The target was an Ig-like domain-containing protein from the fish group Clupeocephala, and the sequence used may represent a single domain of it.

Target sequence: MQTRTLLLTLTLTLGFSLMTTGEPLHAQCRVIWLFGIPCQDVFVSLVNQIKAWRGMSGCLTVGQRCLYELVSATPFHIVAKHTSRQWTSKQDLTFHLVATEESVCRVTGYSISKAWARLEDNGTTYCTLYNLVEGSGLVDAEGYKMYTNEWICLEYSTANCTIY

Starting minibinder, 82 residues: QAEAAVRKLKGFSDDERQRFRERFRQFVRRHASSDEEELDFIIFLIDKVVFNAPDDKAVDTLKIARLFFDDPDQLYRFIASQ

Co-folded model of the target and the binder:
Amino acid sequence: MQTRTLLLTLTLTLGFSLMTTGEPLHAQCRVIWLFGIPCQDVFVSLVNQIKAWRGMSGCLTVGQRCLYELVSATPFHIVAKHTSRQWTSKQDLTFHLVATEESVCRVTGYSISKAWARLEDNGTTYCTLYNLVEGSGLVDAEGYKMYTNEWICLEYSTANCTIY
Amino acid sequence: QAEAAVRKLKGFSDDERQRFRERFRQFVRRHASSDEEELDFIIFLIDKVVFNAPDDKAVDTLKIARLFFDDPDQLYRFIASQ
């Protein structure tokens, strides 16, 4: 009885936390970007950055700017994976690009950790997306704007994407 | 307007929320995005985040959802009409 009661209490607490996020326990991040450049240029920049960080050279000393894998790249949809430098965690990444005007590209980035039952992530799902946008130079694009919050992007505001 | 919209949404009964979900998907497809991935994301922002987050975060999230609409106030007017 005590163990069943304890399990019910823990389950209810976890269920309540899941209800506030609406999802399983996988760490997740969603970010919306606007770029004042054509989506084709955004696409090329992101794909090239993913390919550039395929090997270990970007993280020999610190950080996780390495071990990216391009899974597929079709017009306006990019699928990639990231593996941690220690080979202990993996993230699935997508970028979805929609041209809102001739020279304006809206991008929805999504990163999810493969490890389930994680409620804290040290900003890893955010950083795996942001580092591609920053490393490609897209943060310097005209009309650059980024929109997210801690309810759609776990630990975004406390993330240190240089050392995570 | 965003604060009033959040108060309206959070005041829905379960039946009102269900009817809202049914109507909202069509509204998004018609007025924000026919792209299914963006449509699903906009639904997620409202149905899973705005309804469940504290009011200040719900307001911020609703403002993110507004980014997808050609007319910035269109989302608020739709919610108010429900």
């Amino acid at each position: 009885m005590q163990t069943r009661t304890l399990l019910l209490t823990l389950t209810l607490t976890l269920g309540f936390s899941l209800m506030t996020t609406g999802e399983p326990l996988h760490a997740q991040c969603r970010v919306i970007w606007l770029f004042g450049i054509p989506c084709q240029d955004v696409f090329v920049s992101l794909v090239n950055q993913i390919k550039a960080w395929r090997g270990m050279s970007g993280c020999l000393t610190v950080g996780q700017r390495c071990l990216y894998e391009l899974v597929s790249a079709t017009p306006f949809h990019i699928v990639a994976k990231h593996t941690s430098r220690q080979w202990t965690s993996k993230q699935d990444l997508t970028f979805h690009l929609v041209a809102t005007e001739e020279s304006v590209c809206r991008v929805t980035g999504y990163s999810i950790s493969k490890a389930w039952a994680r409620l804290e992530d040290n900003g890893t799902t955010y950083c795996t997306l942001y580092n591609l946008v920053e490393g490609s130079g897209l943060v310097d694009a005209e009309g650059y704007k980024m929109y997210t919050n801690e309810w759609i992007c776990l630990e975004y505001s406390t993330a240190n994407c240089t050392i995570y | 307007q965003a604060e009033a919209a959040v108060r309206k949404l959070k005041g829905f009964s379960d039946d009102e929320r269900q009817r809202f979900r049914e109507r909202f998907r069509q509204f998004v497809r018609r007025h924000a995005s026919s792209d299914e991935e963006e449509l699903d994301f906009i639904i997620f922002l409202i149905d899973k985040v705005v309804f469940n987050a504290p009011d200040d975060k719900a307001v911020d999230t609703l403002k993110i959802a507004r980014l997808f609409f050609d007319d910035p106030d269109q989302l608020y007017r739709f919610i108010a009409s429900q």

The site on the target comprised the strand residues Arg30, Ile32, Leu34, His96, Val98, Arg106, Thr108 and Tyr147, together with the loop residues Thr148, Asn149, Trp151 and Ile152. All structures were modeled, and all binding outcomes were predicted from them rather than measured. Each mutant was made from the current lead, the best binder up to that point.

## Isoleucine 64 to valine

In binder helix 4, Ile64 rested against target Ile32, Tyr147 and Thr148. The predicted outcome of substituting valine was a large loss of binding. Val64 reached only Ile32, suggesting that the extra carbon of isoleucine was needed to span this patch.

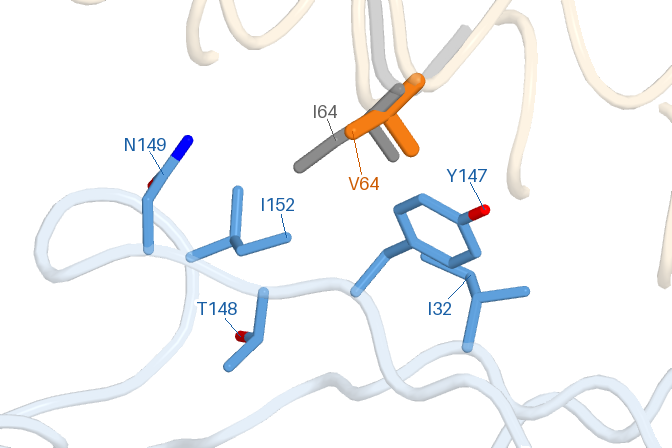
Isoleucine 64 (gray) to valine (orange), with target Ile32, Tyr147, Thr148, Asn149 and Ile152 in blue. Each close-up shows one of several predicted models, with close polar atoms joined by dashes; the text follows the consensus of the predictions, so the two can differ.

## Threonine 61 to histidine

Binder Thr61, also in helix 4, hydrogen-bonded to target Asn149. Versus the current lead, the histidine mutant was predicted to bind worse. His61 kept the bond and added contact with target Trp151, but binder Ile64 lost target Tyr147 and Thr148. The bulkier ring may have displaced this neighboring packing.

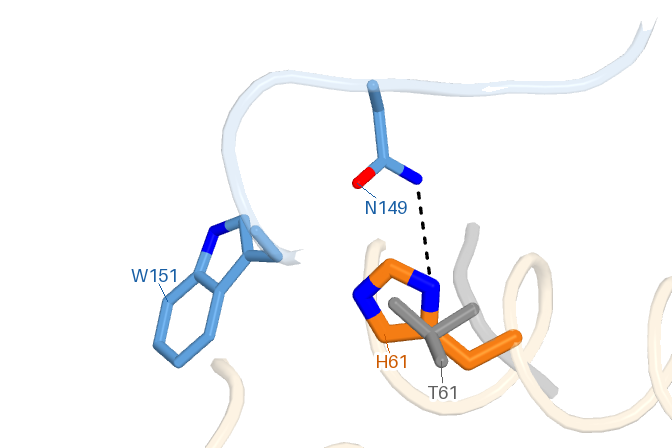
Threonine 61 to histidine, beside target Asn149 and Trp151.

## Leucine 45 to glutamate

Leu45, in binder helix 3, lay against target Ile152. With glutamate in its place, the design was modeled as a far looser binder than the lead. No reliable pose emerged, so the new contacts were unknown, although a charge would plausibly be costly against this nonpolar partner.

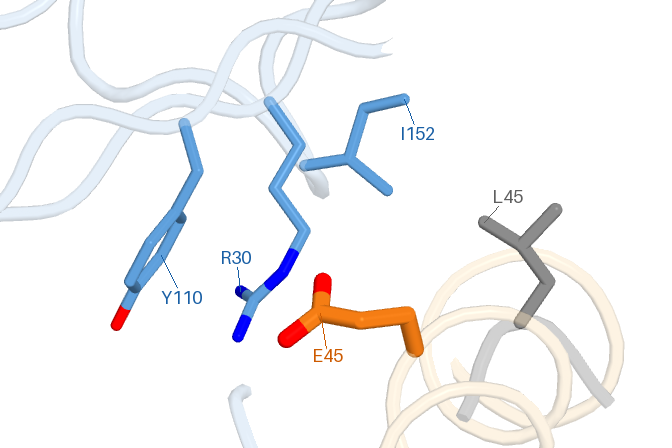
Leucine 45 to glutamate, overlaid on the earlier pose, with target Arg30, Tyr110 and Ile152.

## Leucine 67 to tryptophan

Binder Leu67, in helix 4, contacted target Tyr147. The prediction for tryptophan was a probable loss in affinity. Trp67 retained Tyr147, reached target Leu34 and formed a backbone hydrogen bond with target Arg106. These added contacts did not explain the decline, though the large indole may have fitted awkwardly.

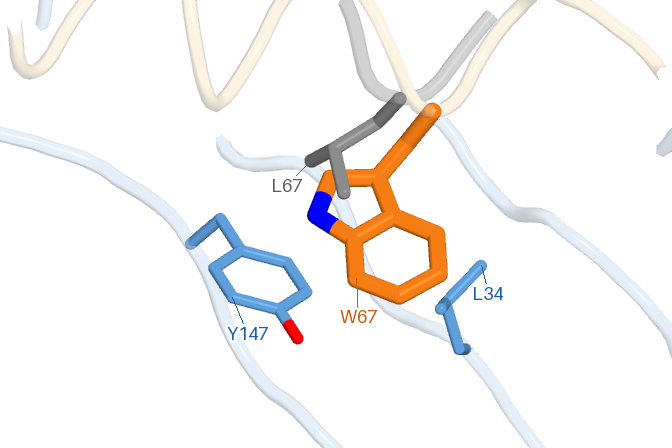
Leucine 67 to tryptophan, near target Leu34 and Tyr147.

## Glutamate 38 to arginine

From binder helix 3, Glu38 leaned on target His96 and formed a salt bridge with target Arg106. For the arginine mutant, predicted affinity fell sharply. Arg38 met target Val98 and placed its positive charge near Arg106, while binder Ile64 lost target Thr148. Exchanging attraction for repulsion was the likely cause.

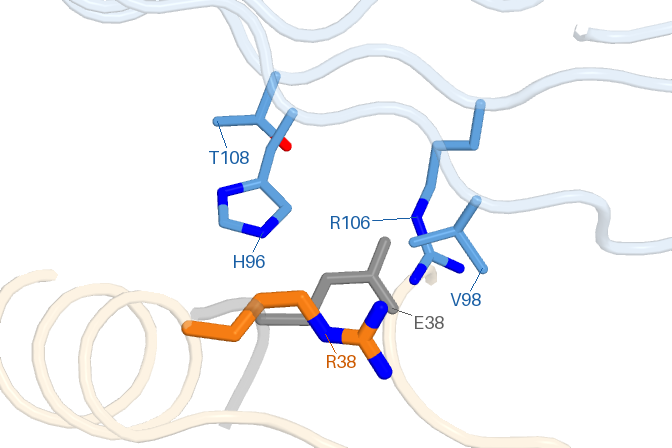
Glutamate 38 to arginine, with target His96, Val98, Arg106 and Thr108.

## Aspartate 35 to serine

Asp35, in a binder loop, packed against target His96 and hydrogen-bonded to it. The computed outcome of substituting serine was a gain in binding, and this mutant replaced the starting design as the lead. Ser35 only grazed His96, so its contacts did not account for the gain. Removing a charge near binder Glu37 and Glu38 may have eased local repulsion.

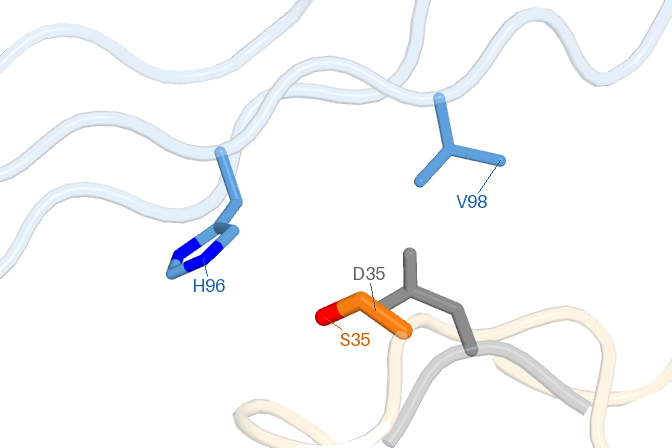
Aspartate 35 to serine, beside target His96 and Val98.

## Valine 49 to proline

In the new lead, Val49 of binder helix 3 touched target Trp151. Against that lead, the proline mutant was predicted to bind far worse. Pro49 met target Ile152 instead, as did binder Phe44, and binder Phe68 gained target Thr108. Proline lacks the amide hydrogen that helical bonding requires, so it probably distorted the helix and shifted the interface.

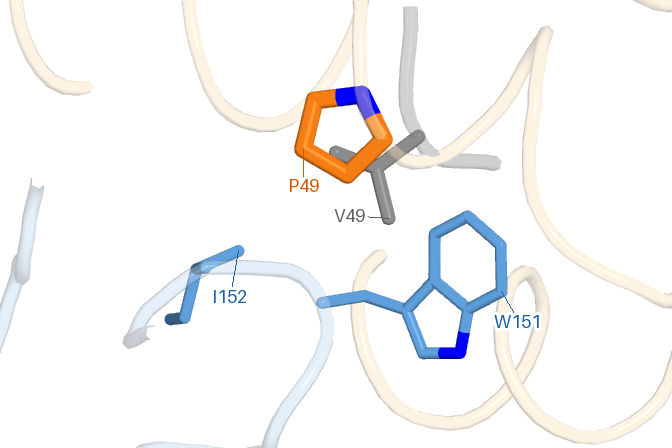
Valine 49 to proline, with target Trp151 and Ile152.

## Glutamate 38 to aspartate

Binder Glu38 now hydrogen-bonded to target Thr108, besides contacting target His96 and pairing with Arg106. Aspartate yielded a design expected to bind more loosely than the current lead. Asp38 kept the salt bridge and hydrogen-bonded to His96, but lost Thr108, and binder Glu37 lost its own bond to His96. Charge alone seemed insufficient without the reach of glutamate.

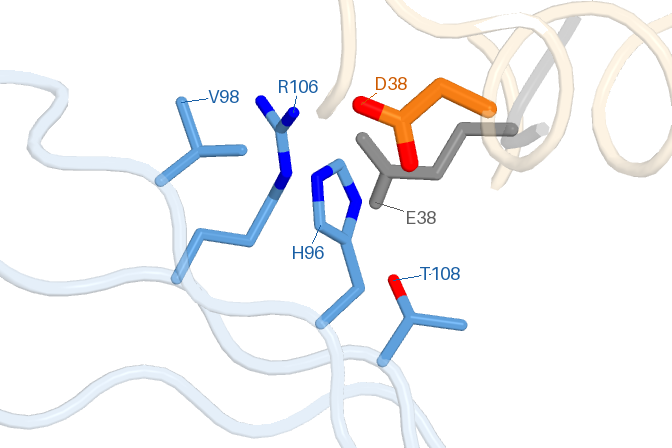
Glutamate 38 to aspartate, among target His96, Val98, Arg106 and Thr108.

## Alanine 80 to leucine

Ala80, in binder helix 5, had no lasting contact with the target. Leucine probably made no real difference to predicted affinity and was not retained. Leu80 likewise stayed clear of the target, which presumably left its added bulk with nothing to contribute.

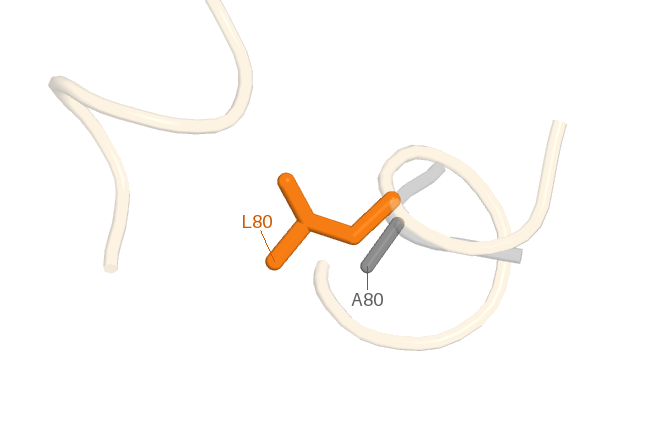
Alanine 80 to leucine, with the old binder overlaid on the new pose and no target residue close enough to draw.

## Lysine 57 to isoleucine

Lys57, in binder helix 4, lay against target Trp151. For the isoleucine mutant, computed affinity rose, and the substitution was carried forward alongside Ser35. Ile57 contacted the same tryptophan. A branched hydrocarbon may have suited the indole better than a flexible, charged chain that is costly to shield from water.

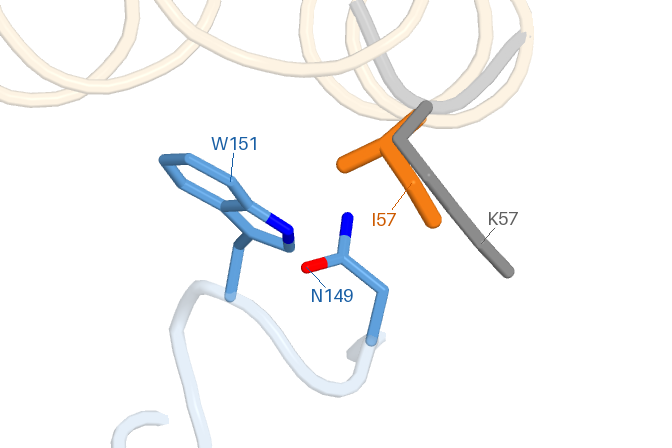
Lysine 57 to isoleucine, near target Asn149 and Trp151.

## Glutamate 38 to tryptophan, leucine 45 to valine and leucine 67 to methionine

In the current lead, Glu38 paired with target Arg106, Leu45 touched target Ile152, and Leu67 contacted target Tyr147 while making a backbone hydrogen bond with Arg106. The predicted outcome of the combined substitutions was a large loss of binding.

Trp38 hydrogen-bonded to target His96 and packed against it and Thr108, but the salt bridge was gone. Val45 made no persistent contact, whereas Met67 preserved the leucine's interactions and added target Ile32 and Leu34. Binder Phe41 traded target Ile32 and Thr108 for Ile152. The missing salt bridge and shortened residue 45 were plausible causes, but no substitution was tested alone.

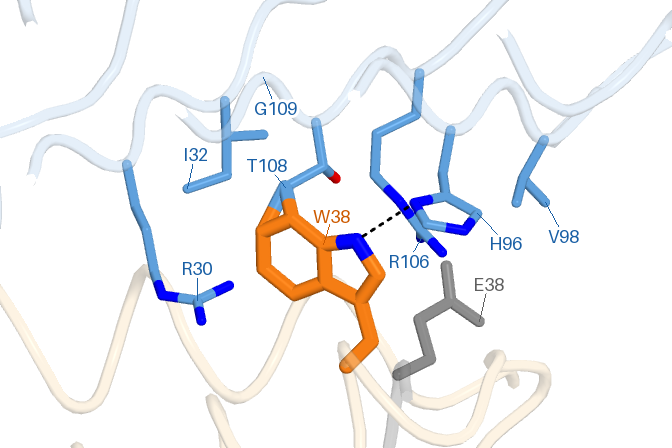
Glutamate 38 to tryptophan, with target residues including His96, Arg106 and Thr108.

## Leucine 67 to aspartate

Binder Leu67, which engaged target Tyr147 and Arg106, was next replaced on its own. Relative to the lead, the aspartate mutant was predicted to bind far worse. Asp67 scarcely reached either residue, although binder Glu38 gained target Val98. A short carboxylate apparently could not replace nonpolar packing against the tyrosine, even with an arginine nearby.

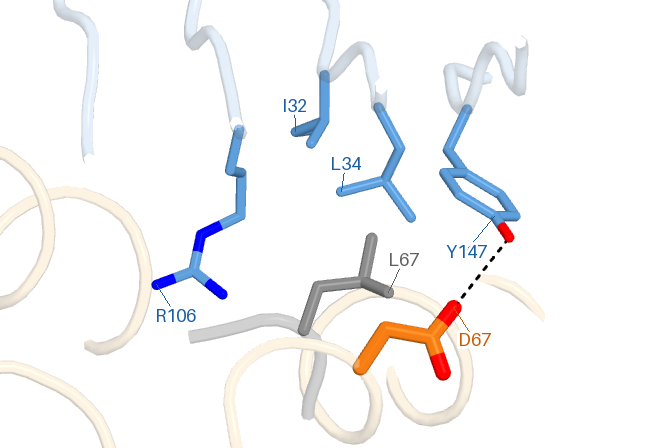
Leucine 67 to aspartate, with target Ile32, Leu34, Arg106 and Tyr147.

## Alanine 53 to tyrosine

Ala53, in the loop between binder helices 3 and 4, sat against target Trp151. Tyrosine produced a design computed to be a much looser binder than the current lead. Its placement on the target was too uncertain to assign contacts. One possibility was that a space suited to a methyl group could not admit an aromatic ring.

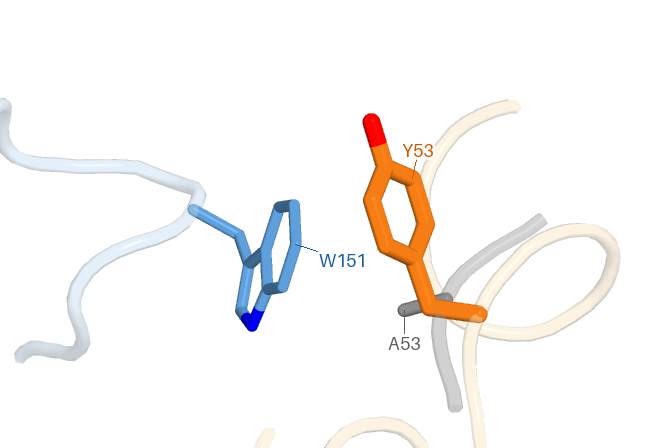
Alanine 53 to tyrosine, beside target Trp151.

## Phenylalanine 68 to glutamine

Phe68, in binder helix 4, packed against target Ile32 and Arg106. Modeling of glutamine pointed to a probable loss in affinity. Gln68 merely brushed those residues and target Thr108, suggesting that a polar amide could not supply the broad nonpolar face of the ring.

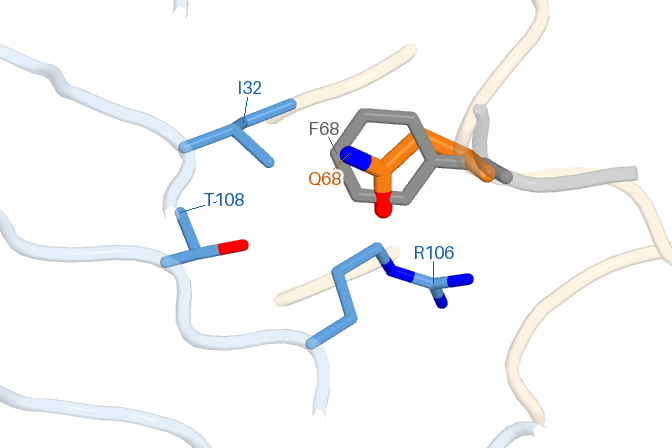
Phenylalanine 68 to glutamine, near target Ile32, Arg106 and Thr108.

## Serine 33 to threonine, serine 34 to glycine and phenylalanine 41 to leucine

Neither serine, both in a binder loop, consistently touched the target, while Phe41 in helix 3 contacted target Arg30, Ile32 and Thr108. For the triple mutant, predicted affinity rose, and all three substitutions were kept.

Thr33 hydrogen-bonded with target Arg106 through both backbone and side chain, Gly34 lightly touched target Val98 and Arg106, and Leu41 retained only Arg30. Binder Glu38 and Leu67 gained packing against Thr108 and Ile32, respectively. Glycine may have let the loop settle near Arg106, and the smaller leucine may have made room for its neighbors, but these contributions could not be separated.

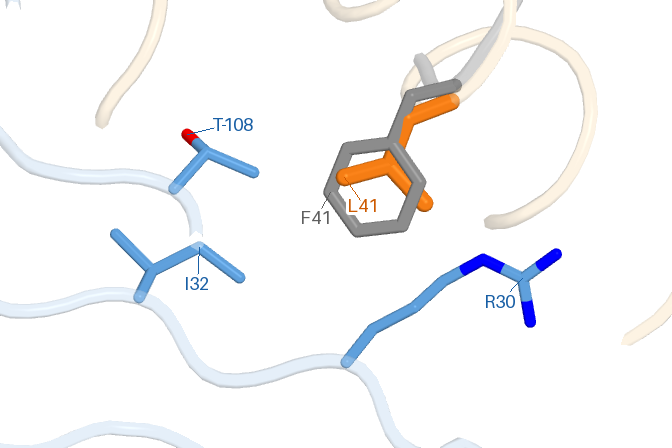
Phenylalanine 41 to leucine, with target Arg30, Ile32 and Thr108.

## The resulting design and the target's preferences

This last mutant was the best overall and was predicted to bind far better than the starting design. It carried Thr33, Gly34, Ser35, Leu41 and Ile57, and its interface was modeled with confidence.

Final sequence: QAEAAVRKLKGFSDDERQRFRERFRQFVRRHATGSEEELDLIIFLIDKVVFNAPDDIAVDTLKIARLFFDDPDQLYRFIASQ

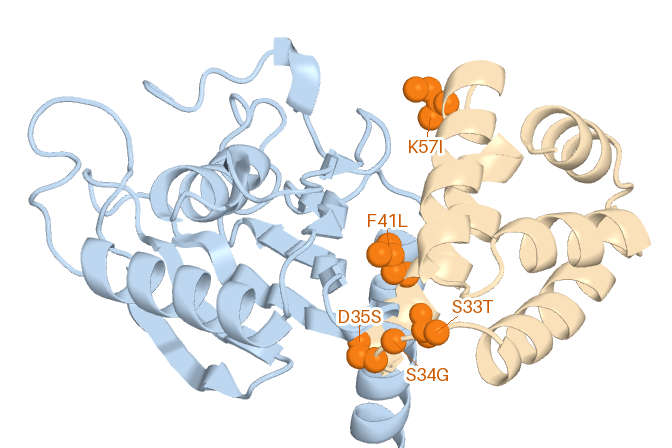
The final complex, with the target pale blue, the binder pale orange and side chains that differ from the start as orange spheres.

Around target His96, Arg106 and Thr108, the predictions favored a polar network, with glutamate at binder position 38 supplying both negative charge and length. The adjoining binder loop fared best with small, neutral residues: Thr33 bonded to Arg106, and Ser35 bonded to His96 in the final complex. Thr33, Gly34 and Leu41 were supported only as a set.

Elsewhere, the predictions mainly favored nonpolar side chains of matched size. Binder Ile64, Leu67 and Phe68 covered the patch around target Ile32 and Tyr147, binder Leu45 met target Ile152, and binder Val49, Ala53, Pro54 and Ile57 gathered around target Trp151. Nearby, a compact threonine at binder position 61 hydrogen-bonded to target Asn149.

The binder changes they disfavored were a positive or shorter side chain at 38, acids at 45 or 67, a polar amide at 68, a smaller residue at 64, proline at 49, and bulky rings at 53, 61 or 67, even where such a ring added contacts.